Student: The target is a plasmid stabilization protein from Streptomyces: MGRHTPRRARIVFYDVAQEQIEKMTEAERLRLDPVLAAVSRNPEIGVPSKHGAVREHRADGVRILYVPTALGTLVLVAYIETD

The starting nanobody is: EVQLLESGGGLVQPGGSLRLSCAASGFDFEFYGMSWVRQAPGKGPEWVSGIGFLDLLTYYADSVQGRFTISRDNSKNTLYLQMNSLRAEDTAVYYCARHSEDSSLDFKSVSAFDSRGQGTLVTVSS

In silico complex, binder last:
Amino acid sequence: MGRHTPRRARIVFYDVAQEQIEKMTEAERLRLDPVLAAVSRNPEIGVPSKHGAVREHRADGVRILYVPTALGTLVLVAYIETD
Amino acid sequence: EVQLLESGGGLVQPGGSLRLSCAASGFDFEFYGMSWVRQAPGKGPEWVSGIGFLDLLTYYADSVQGRFTISRDNSKNTLYLQMNSLRAEDTAVYYCARHSEDSSLDFKSVSAFDSRGQGTLVTVSS
């Protein structure tokens, strides 16, 4: 085993995003889980927005708006959409 | 080096309750999803409940929905299963299982879990 895998970022939800998750069906949560895991592993995966530090990541009919911070050790999830 | 140790099983009457615990060590617990899987005598394993690495993301098999509650305490590296309204068909050995780092949450796949404990026996009998 050569080098260790980089540490993953902790995810924190703004109130709006937390309320959105609490209203999701189980099927929606199953699609959201890997999207959040991907951002936790690589906070730079999302597309930068034209409005500062916000990034967008989209997969499997889930879209999140988030802000990587603390040198990539923390991600603030601001908004979630599911189709 | 991953270690998962289940506890809290026992003998209980139908309609009763039990709380299972799973002590985790040897890995960074807070970044892994976890599940409970059970195996009744003479049957194959059955996924019961799962929780994402974020504790807001909980999942339940239809057979336990509304009766069981999965939770985790990352400060104690511990996974829990609160089982209420127990029935004879809930009798099984219950295993704590760590989700693989694969992003697939297909709980029928052998690749869904990369580790499990030795299990704790729950017997529901009148």

Where do they meet?

Tutor: Numbering each chain sequentially, the site spans the target's helical residues from Ile21 to Arg41 and a loop and strand from Arg8 to Phe13. The binder's CDR2 covers the hydrophobic middle, while CDR1 and CDR3 reach the surrounding arginines. All structures here, and all effects on binding, are computed rather than measured.

Student: Each trial builds on the best design so far. Is the starting binder improved by p.Thr58Arg + p.Tyr59Gly?

Tutor: It appears not; predicted binding is far worse. Binder Thr58 only grazes target Arg29, but Tyr59 lies against target Glu26, Arg29 and Leu30, hydrogen-bonding to Asp33 and the Arg29 backbone. The variant cannot be placed reliably, plausibly because glycine offers neither ring nor hydroxyl.

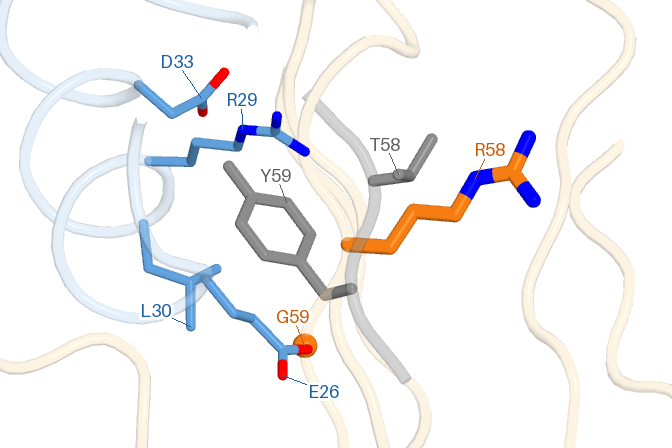
p.Thr58Arg + p.Tyr59Gly, with old side chains gray, new ones orange, and target Glu26, Arg29, Leu30 and Asp33 blue. Throughout, dashed lines are the polar contacts of just the one model drawn; the description keeps to bonds found in a majority of the models.

Student: Is p.Tyr32Leu + p.Tyr59Leu harmful or helpful to the complex?

Tutor: Harmful, by prediction, with no dependable structure. Binder Tyr32 only brushes target Arg8, so suspicion falls on position 59, where leucine stays hydrophobic but cannot supply tyrosine's hydrogen bonds.

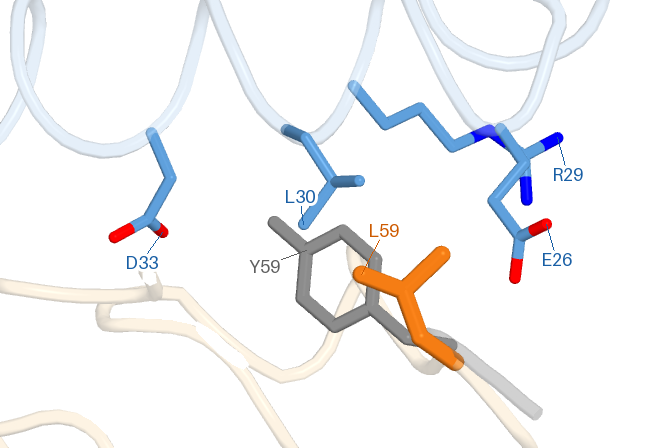
p.Tyr59Leu beside target Glu26, Arg29, Leu30 and Asp33.

Student: Does p.Tyr32Trp + p.Gly52Ala + p.Phe53Tyr favour binding or disfavour it?

Tutor: It is predicted to disfavour it strongly. Binder Phe53 rests on target Ile11, Leu36, Ala37 and Ser40, a mostly nonpolar patch where burying a hydroxyl could be costly. However, all three residues grow, and their new placement is uncertain.

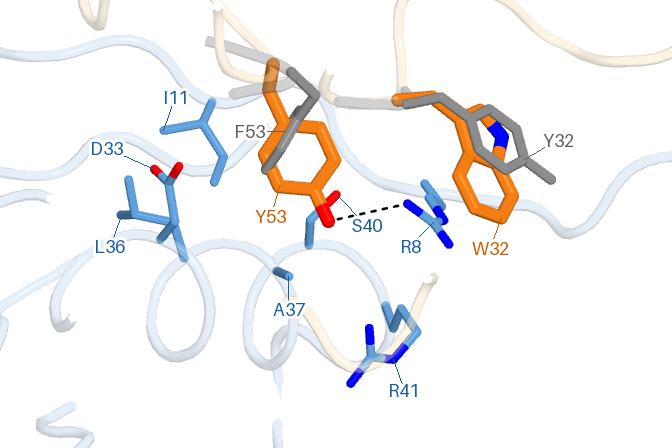
p.Tyr32Trp + p.Phe53Tyr near target Arg8, Ile11, Leu36 and Ala37.

Student: Is the binder improved by p.Gly52Ser + p.Glu101Asp + p.Leu105Asp?

Tutor: It appears not; predicted binding hardly changes, so the start is kept. Ser52 gains a hydrogen bond to target Asp33, Asp101 preserves the salt bridge to target Arg8, and Asp105 loses leucine's packing on target Leu30 and Asp33. Binder Phe107 now meets that Leu30, and Lys108 pairs with target Glu26 as binder Tyr60 releases it. Gains and losses may cancel.

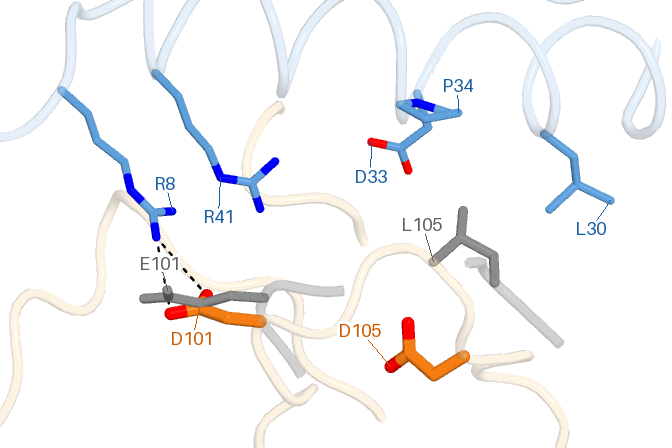
p.Glu101Asp + p.Leu105Asp near target Arg8, Leu30 and Asp33.

Student: Is p.Leu57Arg + p.Thr58Tyr + p.Ser103Ile harmful or helpful?

Tutor: Very harmful in the prediction, which yields no trustworthy arrangement. Binder Thr58 and Ser103 are marginal contacts, whereas Leu57 leans on target Arg29 and Asp33. An arginine there might be repelled by the former despite the acid nearby.

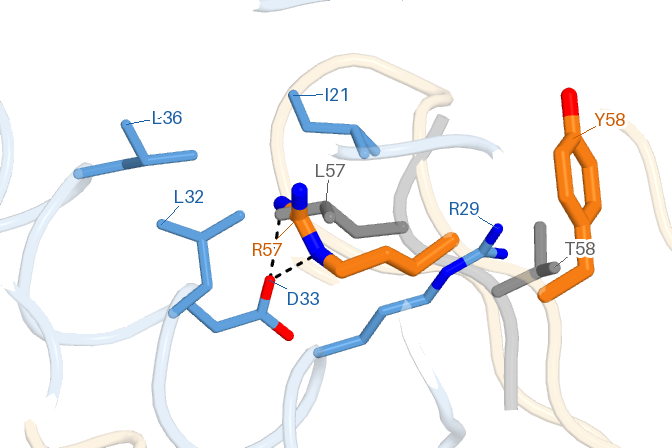
p.Leu57Arg + p.Thr58Tyr beside target Arg29, Leu32 and Asp33.

Student: Does p.Gly52Pro + p.Phe53Met + p.Ser103Asn favour binding?

Tutor: It sharply disfavours modelled binding, leaving the geometry unresolved. Proline may distort CDR2 beside target Asp33, and methionine replaces the flat ring on target Ile11 and Leu36 with a flexible chain. Neither effect is isolated.

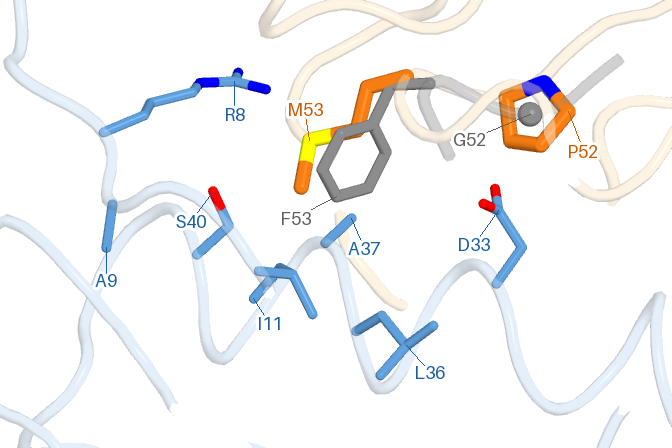
p.Gly52Pro + p.Phe53Met near target Ile11, Asp33 and Leu36.

Student: Is the binder improved by p.Tyr59Trp + p.Glu101Gln?

Tutor: It appears not; expected binding falls steeply, and no convincing complex emerges. Tryptophan is bulkier and lacks the hydroxyl that suits target Asp33, while neutral glutamine cannot keep the salt bridge to target Arg8. Either could matter.

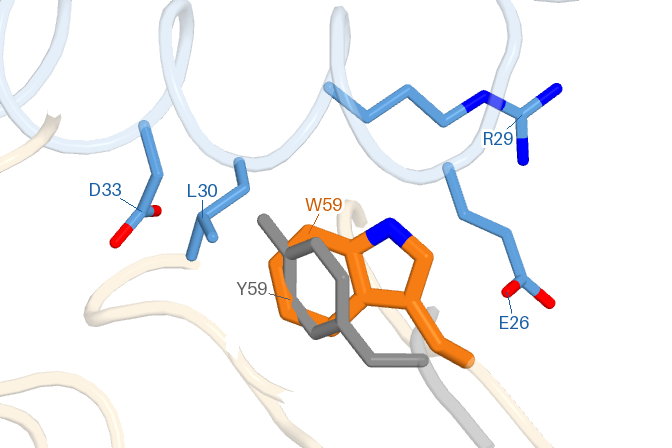
p.Tyr59Trp beside target Glu26, Arg29, Leu30 and Asp33.

Student: Is p.Tyr32Pro + p.Tyr59Leu harmful or helpful?

Tutor: Harmful, as computed. The new contacts are uncertain, but leucine again cannot hydrogen-bond to target Arg29 and Asp33, and proline may also bend CDR1 near target Arg8.

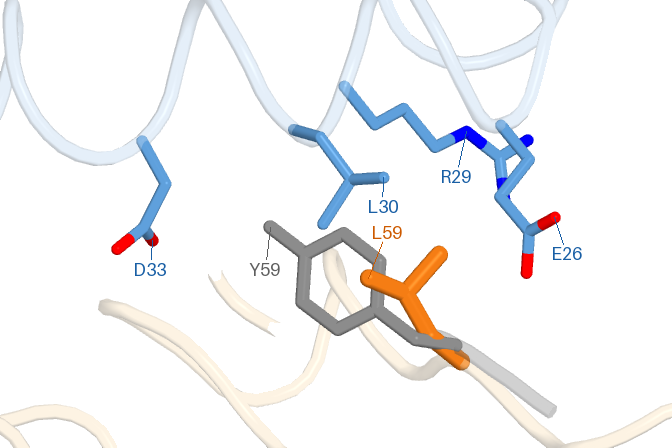
p.Tyr59Leu among target Glu26, Arg29, Leu30 and Asp33.

Student: Does p.Gly52Ser + p.Phe53Trp favour binding or disfavour it?

Tutor: It greatly favours predicted binding and becomes the best design so far. Trp53 covers the same patch as phenylalanine and adds a hydrogen bond to target Asp33, which Ser52 only skims. The binder shifts, bringing Leu56 onto target Leu32 and Leu57 onto target Leu30, while Leu54 and Leu56 leave target Phe13. Tryptophan's combination of ring and donor may help, though the substitutions share the credit.

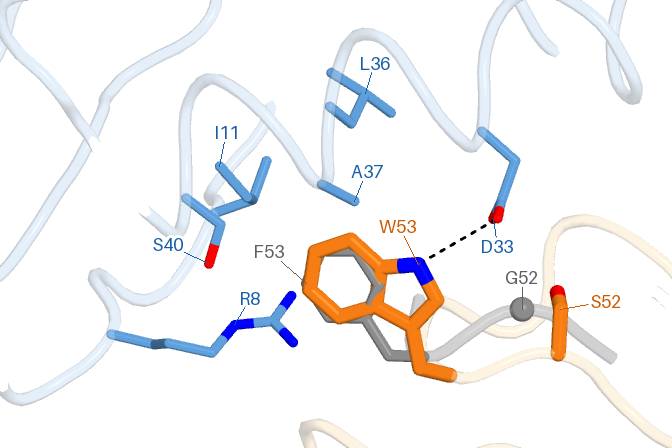
p.Gly52Ser + p.Phe53Trp near target Ile11, Asp33, Leu36 and Ala37.

Student: Is that design improved by p.Leu57Asn + p.Glu101Gln?

Tutor: It appears not; computed binding is far worse, without a settled structure. Binder Glu101 is by now only lightly engaged, whereas Leu57 sits against target Arg29, Leu30 and Asp33. Polar asparagine probably fits that surface poorly.

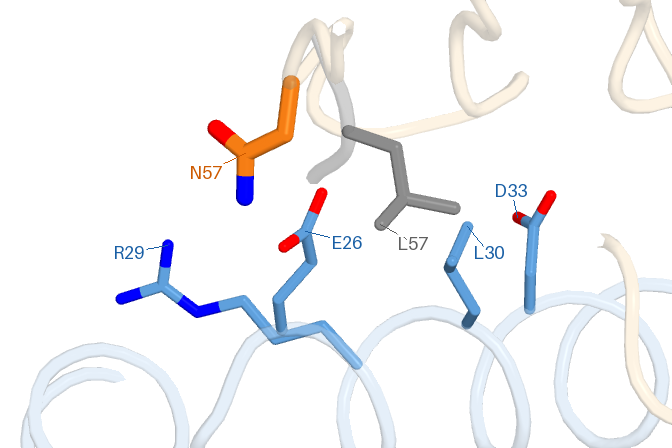
p.Leu57Asn beside target Arg29, Leu30 and Asp33.

Student: Is p.Trp53Phe + p.Leu57Phe + p.Leu105Asp harmful or helpful?

Tutor: Helpful, by prediction, and all three carry forward. As the binder shifts again, Phe57 reaches target Ile21, Leu32 and Leu36 as well as Arg29 and Asp33. Position 53 gives up its hydrogen bond, and position 105 its hold on target Leu30. Broader hydrophobic packing at 57 may outweigh those losses.

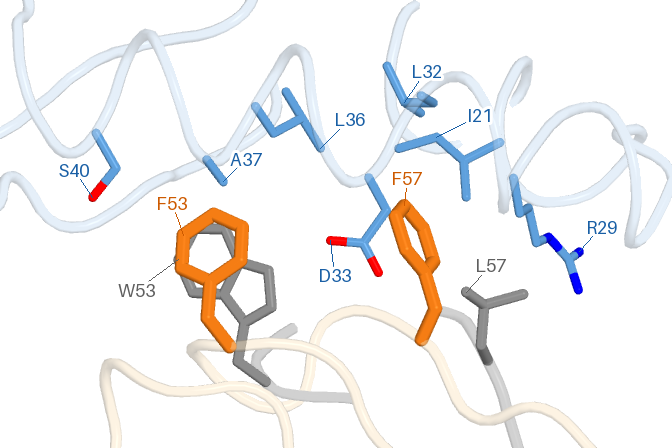
p.Trp53Phe + p.Leu57Phe near target Ile21, Leu32, Asp33 and Leu36.

Student: Does p.Asp105Leu alone favour binding or disfavour it?

Tutor: It favours modelled binding and is kept. Aspartate has no stable partner, whereas leucine settles against target Leu30, Asp33 and Pro34. It likely helps by covering nonpolar surface and removing a negative charge near the target's acid.

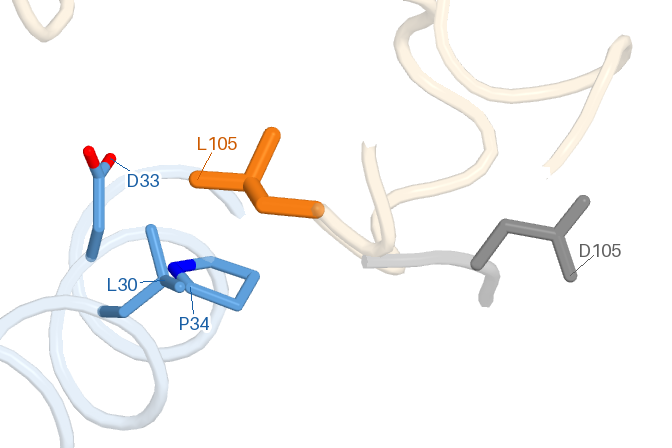
p.Asp105Leu beside target Leu30, Asp33 and Pro34, with the old binder laid onto the new pose.

Student: Is the binder improved by p.Leu54Tyr?

Tutor: It appears not; predicted binding worsens greatly. Leucine touches both Arg10 and Ile11 on the target's strand, while tyrosine keeps only Arg10. The longer, rigid side chain seems a poor fit here.

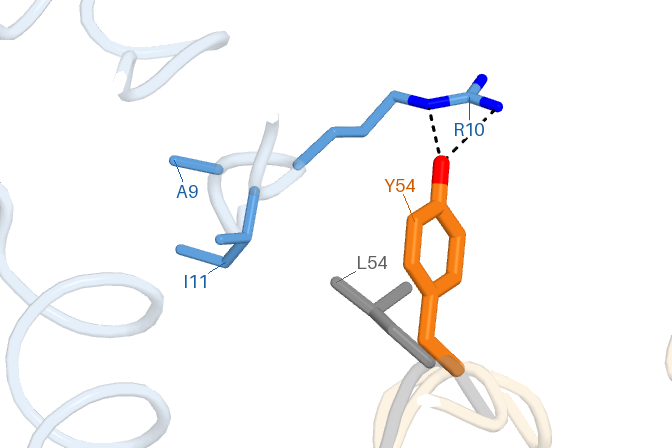
p.Leu54Tyr beside target Ala9, Arg10 and Ile11.

Student: Is p.Asp55Gly + p.Ser103Asp + p.Leu105Asp harmful or helpful?

Tutor: Very harmful, as computed, with no reliable placement. Leucine's packing surface goes, and acids replace two residues near target Pro34, perhaps repelling neighbouring Asp33. Binder Asp55 has no lasting contact, but glycine could loosen CDR2.

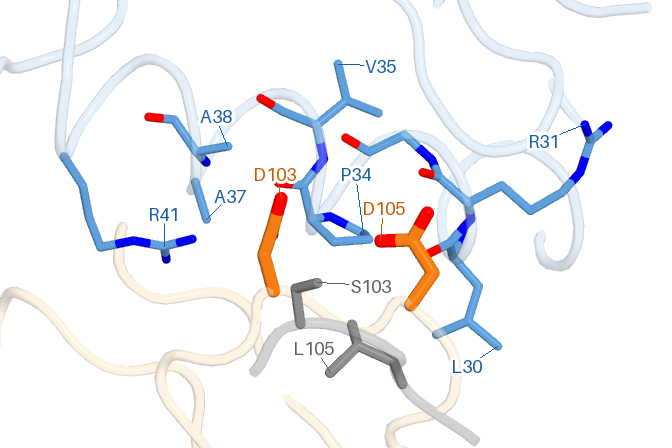
p.Ser103Asp + p.Leu105Asp near target Leu30 and Pro34, with the variant laid onto the earlier design's pose.

Student: Does p.Tyr59Asn favour binding or disfavour it?

Tutor: It strongly disfavours expected binding, and the complex becomes uncertain. This substitution isolates position 59. Asparagine can form hydrogen bonds, but is probably too short to reach tyrosine's partners or cover target Glu26, Arg29 and Leu30.

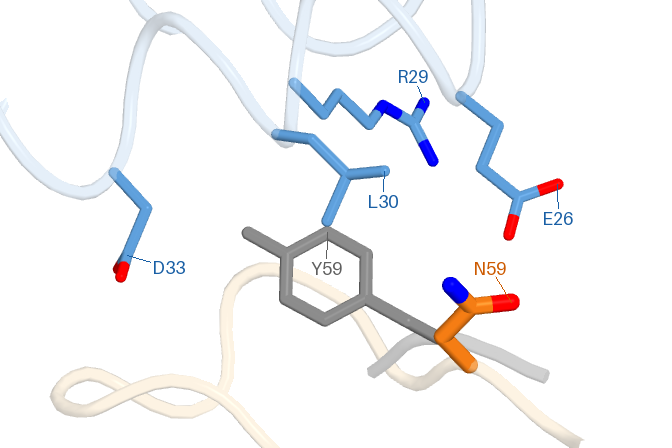
p.Tyr59Asn beside target Glu26, Arg29, Leu30 and Asp33.

Student: Is the binder improved by p.Phe31Glu + p.Tyr32His + p.Tyr59His?

Tutor: It appears not; modelled binding is far weaker. Binder Phe31 and Tyr32 both lie against target Arg8; instead, Glu31 makes a backbone hydrogen bond to it and His32 bonds to target Arg7. His59 bonds to target Glu26 and Asp33 but misses the Arg29 backbone. Binder Leu54, Leu56 and Leu105 also lose packing, suggesting that polar contacts do not repay lost hydrophobic cover.

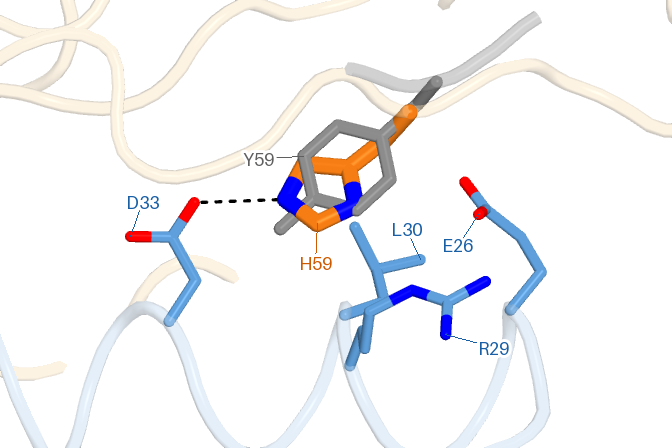
p.Tyr59His beside target Glu26, Arg29, Leu30 and Asp33.

Student: Is p.Glu101Asp + p.Phe113Ile harmful or helpful?

Tutor: Harmful, by prediction. Asp101 still pairs with target Arg8 and adds a backbone hydrogen bond to target Arg41, and neither residue at 113 steadily meets the target, so local contacts do not explain it. CDR3 may rearrange, since Leu105 leaves its patch while Lys108 reaches target Glu26 and Leu30.

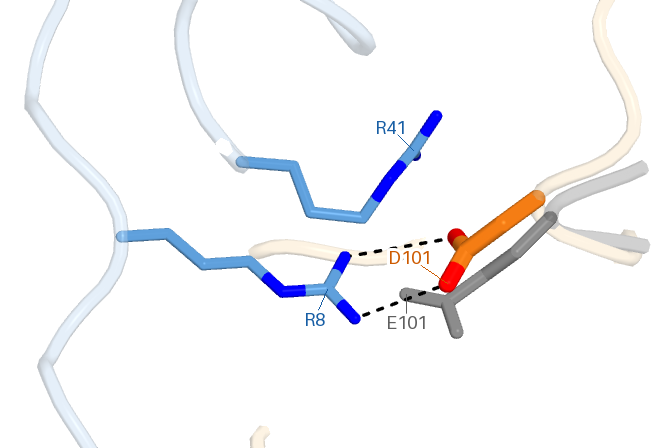
p.Glu101Asp beside target Arg8 and Arg41.

Student: Which design ranks best overall?

Tutor: The one from the p.Asp105Leu trial: EVQLLESGGGLVQPGGSLRLSCAASGFDFEFYGMSWVRQAPGKGPEWVSGISFLDLFTYYADSVQGRFTISRDNSKNTLYLQMNSLRAEDTAVYYCARHSEDSSLDFKSVSAFDSRGQGTLVTVSS

It differs from the start by p.Gly52Ser + p.Leu57Phe and is predicted to bind far better, with a confidently modelled interface.

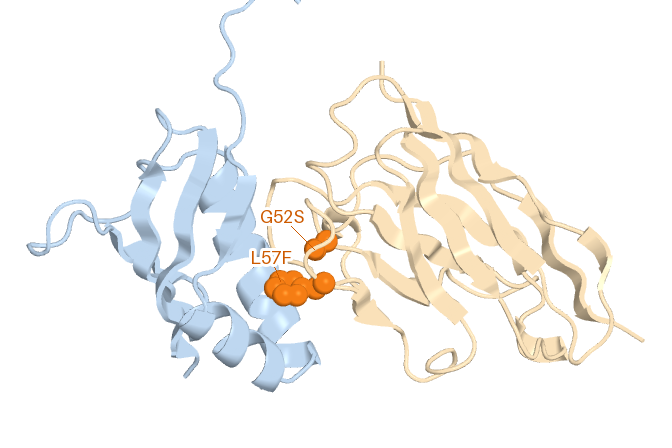
The final complex, target pale blue and binder pale orange, with Ser52 and Phe57 side chains as orange spheres.

Student: What does this target want from a binder?

Tutor: The predictions favour an aromatic CDR2: Phe53 on target Ile11, Leu36 and Ala37, Phe57 reaching target Ile21 and Leu32, and Tyr59 packing along the helix while bonding to target Asp33 and the Arg29 backbone. Tryptophan also appears workable at 53, and serine at 52 accompanies the better designs without being tested alone. Leucines suit binder positions 54 and 105. Around the edge, binder Glu30 and Glu101 pair with target Arg10 and Arg8 respectively, and the CDR1 rings cover the latter.

They argue most directly against shrinking binder Tyr59 to asparagine, putting tyrosine at 54 or aspartate at 105. Other replacements at 59 and polar residues at 57 also fare poorly, though only in combined substitutions.